# Side-chain substitutions in a minibinder against a bacterial HEPN domain

The site on this bacterial HEPN domain-containing protein poses a mixed chemical problem: nonpolar helical surface lies beside acidic and basic side chains, so a binder must cover the former while accommodating the latter. Variants of a 69-residue minibinder were examined in turn, each against the best design so far, termed the parent sequence. All structures and binding changes were computed, and none was measured experimentally.

Target sequence: MNRNDLQRMSRMRFEDAGTLLKSGRYAAAYYLAGYSIECAIKACIARQVKRYEFPDKGLVDRAYSHDLEKLIGVAGLATALKSDTKANKNLDLNWAAVKDWNTSIRYNVNVSRSQAEDFCSACFGRRDGVLSWVKKRW

Starting binder sequence: NPPMTDDDMEETLDTLISARFAELAAELEATGDPEARERLRRELVAMAYRRPDQLTPEQVAYAERLERE

This is the structural model for those sequences.
Amino acid sequence: MNRNDLQRMSRMRFEDAGTLLKSGRYAAAYYLAGYSIECAIKACIARQVKRYEFPDKGLVDRAYSHDLEKLIGVAGLATALKSDTKANKNLDLNWAAVKDWNTSIRYNVNVSRSQAEDFCSACFGRRDGVLSWVKKRW
Amino acid sequence: NPPMTDDDMEETLDTLISARFAELAAELEATGDPEARERLRRELVAMAYRRPDQLTPEQVAYAERLERE
């Protein structure tokens, strides 16, 4: 699966999450919004592989994860994200809401309307959403 | 089926967040249970802190009054 496929998958999950929110399908919207972010970060990781010609085996092994904070690190984006969240309160709050998505989906079997709406706002807010931030780098 | 644009998503989220705020504010005004009132107060204040651009000016002002109390 290449960078362009991952970008397309991220957009597809973005669209699906929006439709599910409108339909009141909050748990599904929550899960697919997180997958949209995961695919977007993985596209950033795939960008690195093309840049270096040969994938590092350690990079490939670390990229096999659903932990968004770990994937940001694997993508080489941790320093930029730390700097930008320090400079932008809205982005900081949005990332804080999003970064634990993988843990949250394992332990939260009932996603409320408020949880889904807040999470999707954190992911997809046009100006300070996490997806918007990642897309500048993918 | 028209694709969901960034503008379509933003409008959807703004509408949903503002409507949810209004629902919780109405619940706060209706309940007499002190624990429920404090929980709703904290939630409304937190929403306005995190999402001021998704709320109306009146809703932000309401949350600011709650925070002072």

In the starting model, the binder's first helix lay against target residues including Phe14, Leu21 and Phe124. The end of its second helix and the following loop reached Leu93, Asp118, Ser121 and Arg127 of the target. Substitutions always refer to the binder.

## 1. D7S + Y49R

Binder Asp7, in the first helix, formed a salt bridge with target Arg126, while Tyr49, in the second, rested against target Lys89 and Leu93. The pair was disfavored by the calculation, and no reliable binding mode emerged. Losing the ion pair or placing a cation near Lys89 could have been responsible.

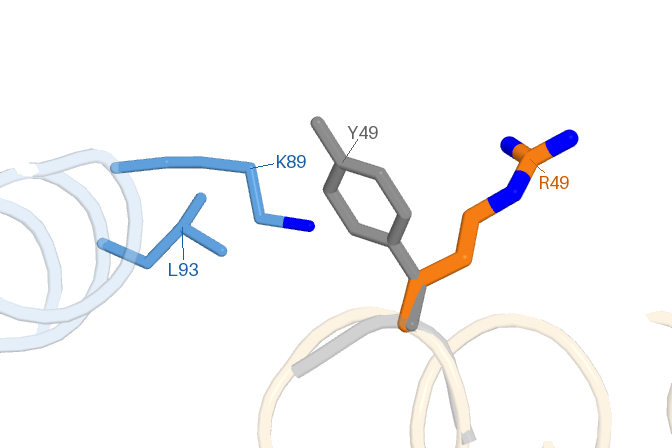
Y49R overlaid on the parent pose near target Lys89 and Leu93, with the old side chain gray, the new one orange and target residues blue. In every panel, a dashed line is a polar contact in that particular model; a bond that most other predictions lack is treated as absent in the text.

## 2. E10I + A19R

In the first helix, Glu10 lay against target Arg126 and Ala19 grazed target Arg113. This variant was expected to be a weaker binder and could not be placed with confidence. Both substitutions made the binder more positive near an arginine, a plausible but unseparated cost.

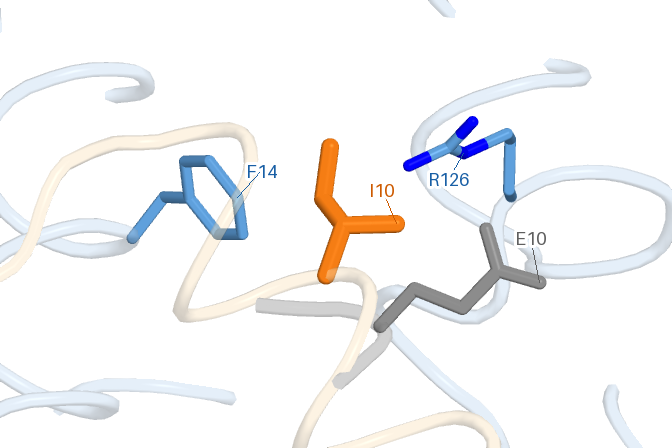
E10I with target Phe14 and Arg126.

## 3. I17K

Ile17, in the first helix, contacted target Glu117. The calculation was essentially indifferent to lysine, and the parent sequence was retained. Lys17 and binder Arg20 both gained salt bridges to target Asp118, but Tyr49 lost its target contacts, perhaps offsetting the gain.

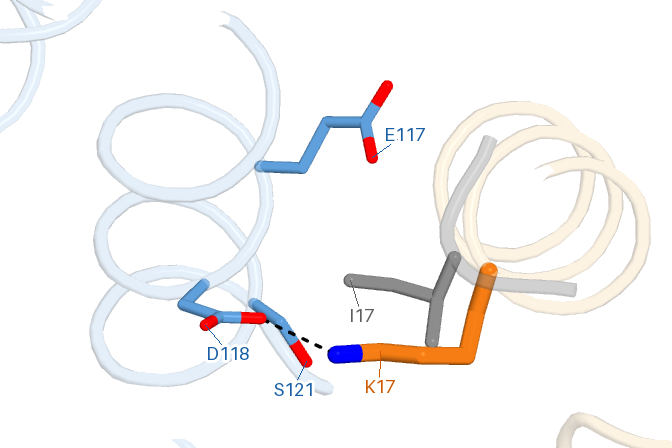
I17K with target Glu117, Asp118 and Ser121.

## 4. D6E + D14S

Asp6, in the first helix, only brushed target Phe14 and Lys135, and binder Asp14 had no steady partner. The combination was strongly favored by the calculation and became the parent sequence.

Glu6, one methylene longer, formed salt bridges with target Arg126 and Lys135, while Ser14 still made no steady contact. Binder Arg20 also gained an ion pair with target Glu117, although Arg51 lost one with Asp118. Added reach may have helped, as may removing an acid from the binder, but neither substitution was isolated.

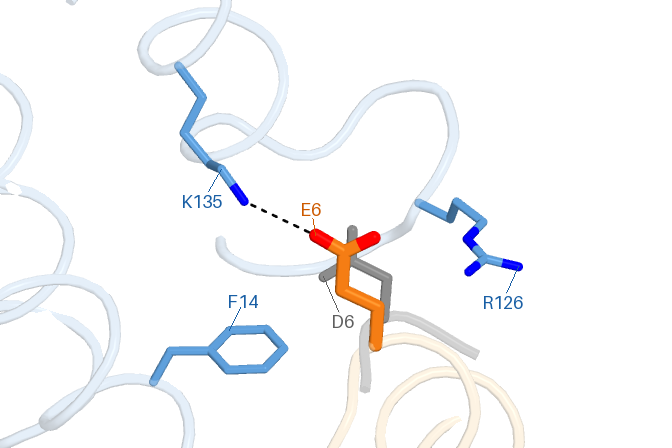
D6E with target Phe14, Arg126 and Lys135.

## 5. R20V

From the first helix, Arg20 contacted target Ser114 and bridged the carboxylates of Glu117 and Asp118. Valine was computed to be highly unfavorable, leaving no credible bound arrangement. Short and nonpolar, it presumably could neither reach nor compensate these charges.

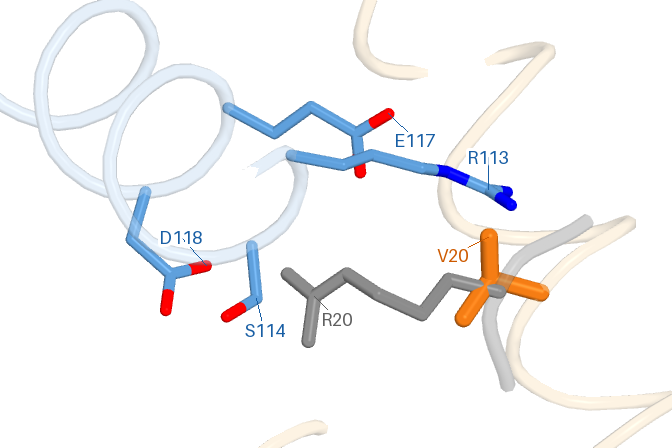
R20V overlaid on the parent pose near target Arg113, Ser114, Glu117 and Asp118.

## 6. R51K

Arg51, in the loop after the second helix, hydrogen-bonded to target Asn94, Ser121 and the Asp118 backbone. By the model, the lysine variant was more likely to bind, and it was carried forward. Lys51 kept the backbone bond and lay along Asp118 and Ser121, while binder Tyr49 gained a backbone hydrogen bond to target Lys89. The slimmer cation may have fitted better, despite losing Asn94.

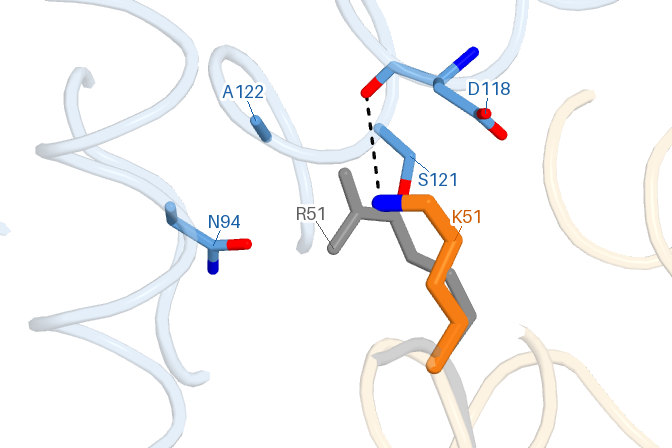
R51K with target Asn94, Asp118, Ser121 and Ala122.

## 7. R20N

Binder Arg20 still paired with target Glu117 and Asp118. With asparagine there, the design was expected to be a weaker binder. Asn20 touched target Arg113 and hydrogen-bonded to Ser114, but both salt bridges vanished and binder Leu13 lost contact with target Phe124. A neutral amide apparently replaced the long cation only in part.

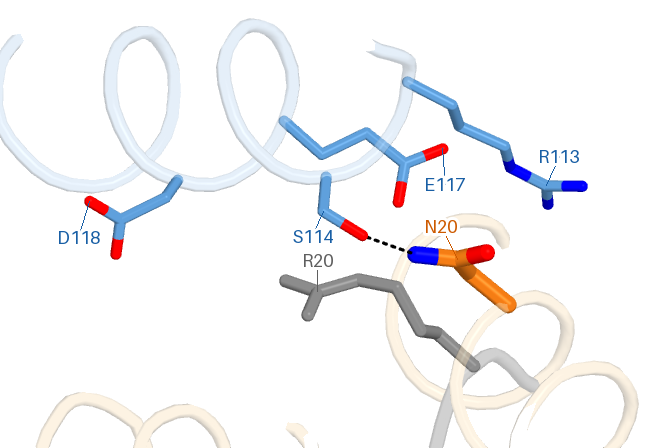
R20N with target Arg113, Ser114, Glu117 and Asp118.

## 8. Q54H

The loop residue Gln54 made only glancing contact with target Ser121 and Gly125. Histidine was computed to be favorable and entered the parent sequence. His54 hydrogen-bonded to Ser121, possibly because its rigid ring held a polar nitrogen in position.

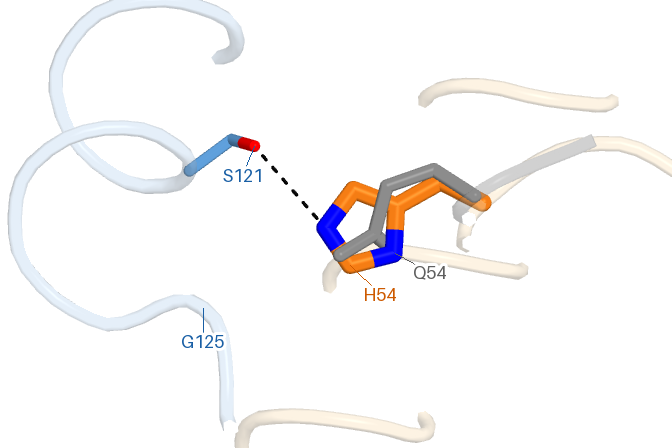
Q54H with target Ser121 and Gly125.

## 9. I17V + H54Y

Binder Ile17 now only skirted target Glu117 and Ser121, whereas His54 was hydrogen-bonded to Ser121. The calculation strongly disfavored this pair. Val17 remained marginal, and Tyr54 touched Ser121 without bonding to it. Binder Lys51 traded its backbone bond to target Asp118 for a salt bridge, and Arg50 lost its own bridge there. The larger ring may have disturbed the loop, though a contribution from valine could not be excluded.

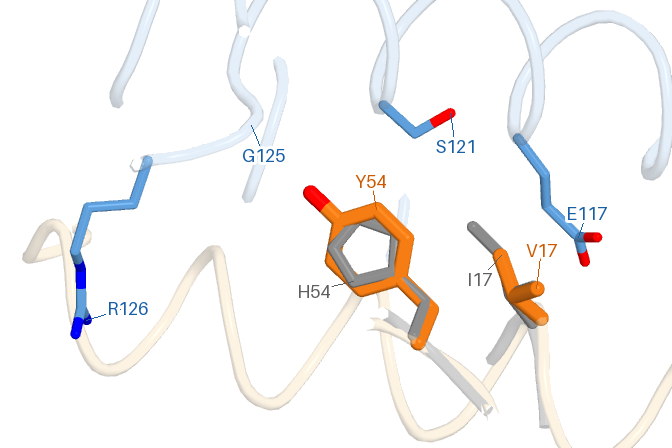
H54Y and I17V with target Glu117, Ser121, Gly125 and Arg126.

## 10. K51S

In this parent sequence, Lys51 lay along target Asp118 and Ser121, hydrogen-bonding to the backbone of the former and to the latter. Serine left the design less likely to bind, by the model. Only the Ser121 bond survived, and binder Glu43 sat close to the like-charged Asp118, suggesting that lysine's length and charge both mattered.

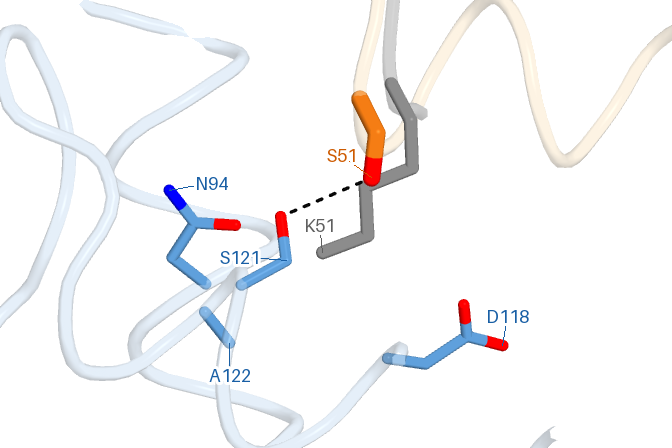
K51S with target Asn94, Asp118, Ser121 and Ala122.

## 11. D53N

Asp53, in the binder loop, formed a salt bridge with target Arg127 but lay near target Asp128. The asparagine variant was expected to be a stronger binder and became the parent sequence. Asn53 hydrogen-bonded to both residues. Because an amide both donates and accepts, it probably relieved repulsion while still engaging the arginine.

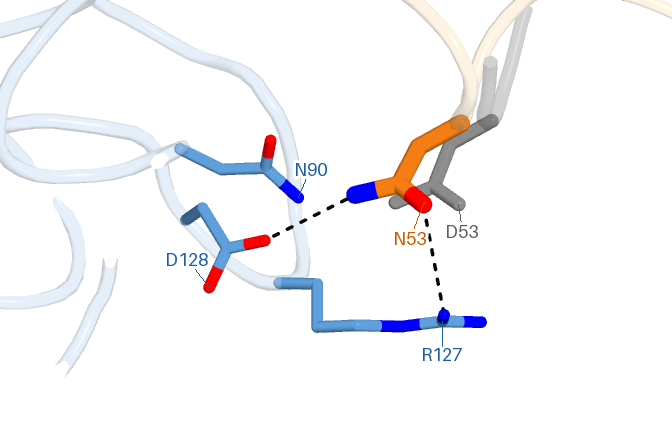
D53N with target Asn90, Arg127 and Asp128.

## 12. L13Y

Leu13, in the first helix, nestled against target Cys120, Ser121 and Phe124. Tyrosine was heavily disfavored by the calculation, and the binder's placement became uncertain. The phenol was probably too bulky for this patch.

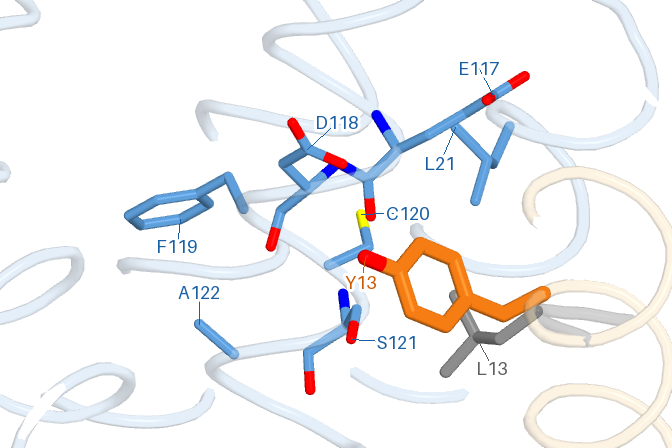
L13Y overlaid on the parent pose near target Leu21 and Glu117 through Ala122.

## 13. K51G

Binder Lys51 still engaged target Asp118 and Ser121. With glycine, the design was far less likely to bind, by the model. Gly51 had no steady contact and the binder shifted. Unlike serine, glycine offered no side-chain hydrogen bond, and it may also have loosened the loop.

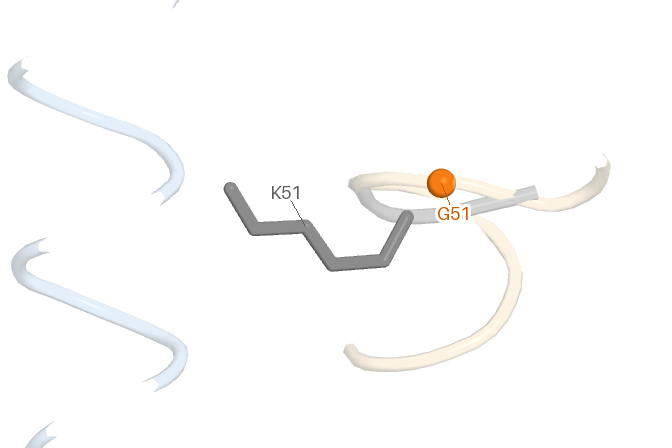
K51G, with the parent binder overlaid on the variant's pose and no target residue close enough to draw.

## 14. M9D

Met9, in the first helix, covered target Phe14, Gly18 and Phe124. The substitution was computed to be very unfavorable, and no dependable complex was obtained. A short carboxylate would likely shed water at this nonpolar surface without finding a partner.

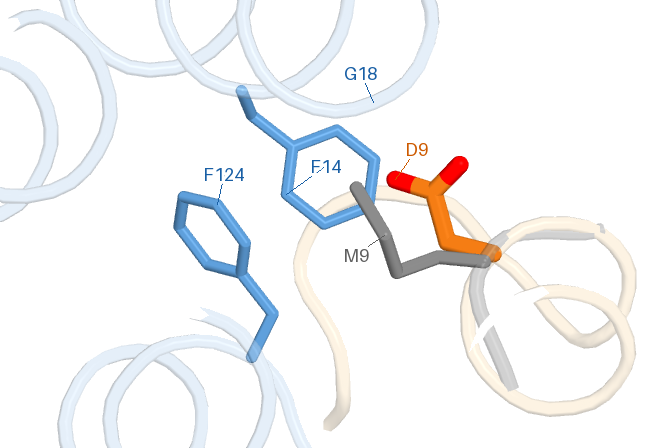
M9D overlaid on the parent pose near target Phe14, Gly18 and Phe124.

## 15. E23Y + R50Y

Glu23, in the first helix, paired with target Arg113, and Arg50, in the second, now only grazed target Leu93. A much weaker binder was expected from this combination. Tyr50 settled against Leu93, but Tyr23 found no steady partner. Losing the Arg113 salt bridge was a plausible cause, although the two effects were not separated.

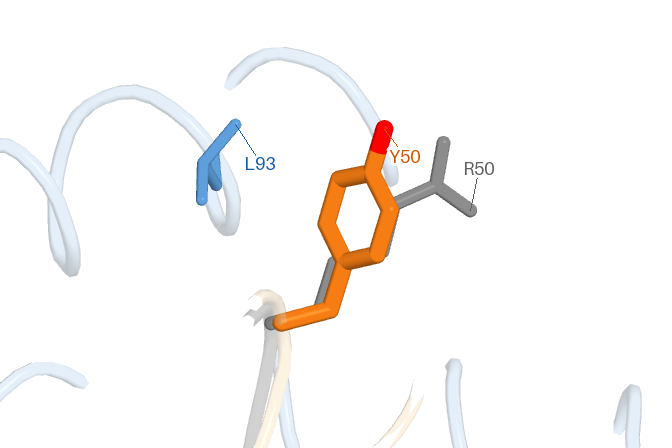
R50Y with target Leu93.

## 16. E6W

Binder Glu6 bridged target Arg126 and Lys135. Tryptophan was computed to be roughly neutral and was not adopted. The indole spread across target Phe14, Phe124, Arg126, Leu131 and Lys135, so surface contact may have replaced the ion pairs.

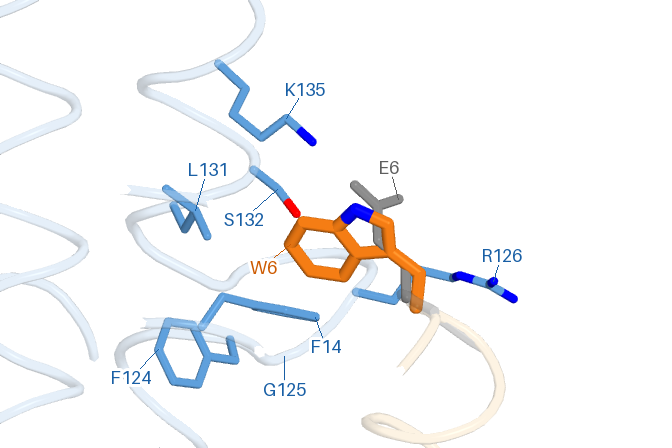
E6W with target Phe14, Phe124, Gly125, Arg126, Leu131, Ser132 and Lys135.

## 17. K51Y

The loop's Lys51 was hydrogen-bonded to target Ser121 and the Asp118 backbone. The calculation strongly disfavored tyrosine and yielded no trustworthy binding geometry. A rigid, uncharged ring probably could not follow the path available to lysine or arginine.

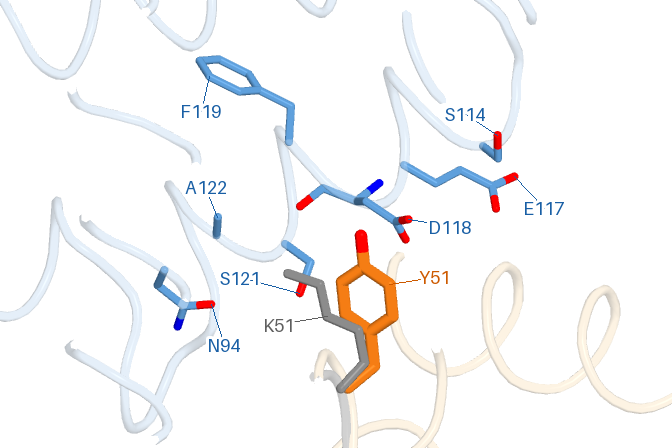
K51Y overlaid on the parent pose near target Asn94, Ser114, Glu117, Asp118, Phe119, Ser121 and Ala122.

## 18. E6Q

Binder Glu6 retained its salt bridges to target Arg126 and Lys135. By the model, the glutamine variant was about as likely to bind, so the parent sequence stood. Gln6 lay against Arg126 and hydrogen-bonded to the target Phe124 backbone. Together with the tryptophan result, this suggested that negative charge was dispensable here.

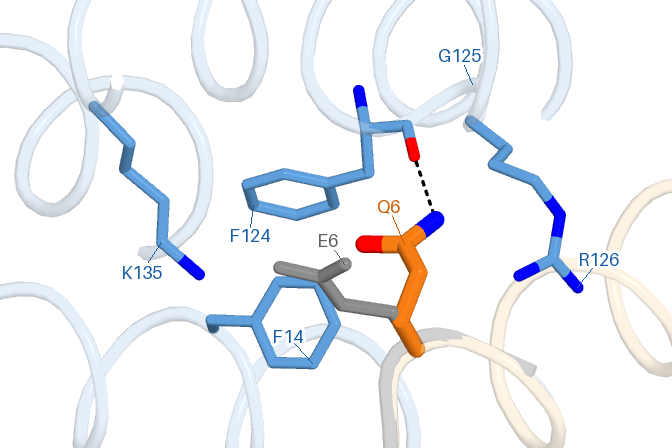
E6Q with target Phe14, Phe124, Gly125, Arg126 and Lys135.

## The best design and what the target wants

The best design carried D6E + D14S + R51K + D53N + Q54H. It had a confidently modelled interface and was expected to be a much stronger binder than the starting design.

Final binder sequence: NPPMTEDDMEETLSTLISARFAELAAELEATGDPEARERLRRELVAMAYRKPNHLTPEQVAYAERLERE

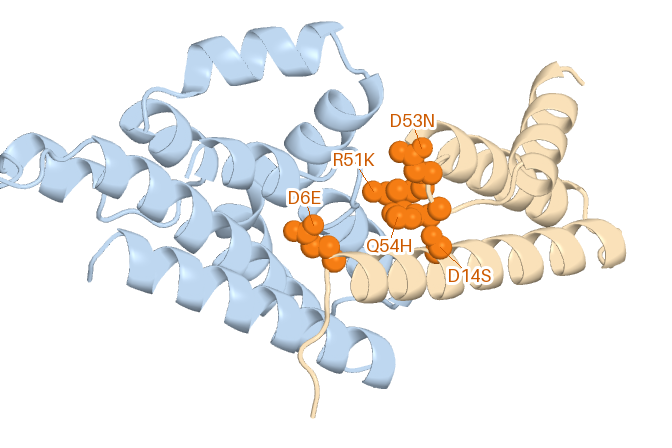
The final complex, with the target pale blue, the binder pale orange and side chains differing from the start as orange spheres.

In the binder's first helix, the predictions favored keeping nonpolar Met9 and Leu13 against the surface around target Phe124, and a long cation, Arg20, across target Glu117 and Asp118. In the loop, they favored a slender lysine at 51 for target Asp118 and Ser121, a neutral amide at 53 for Arg127 and Asp128, and histidine at 54 for Ser121. Binder position 6 accepted glutamate, glutamine or tryptophan, and position 17 tolerated lysine. Evidence for keeping Asp7, Glu10, Glu23 and Tyr49 came only from paired substitutions.

The predictions argued against an acid at binder position 9, a bulky ring at 13 or 51, and short, uncharged side chains at 20 or 51. They also cautioned against keeping a salt bridge that brings a like charge alongside, when a neutral group can bond to both neighbors.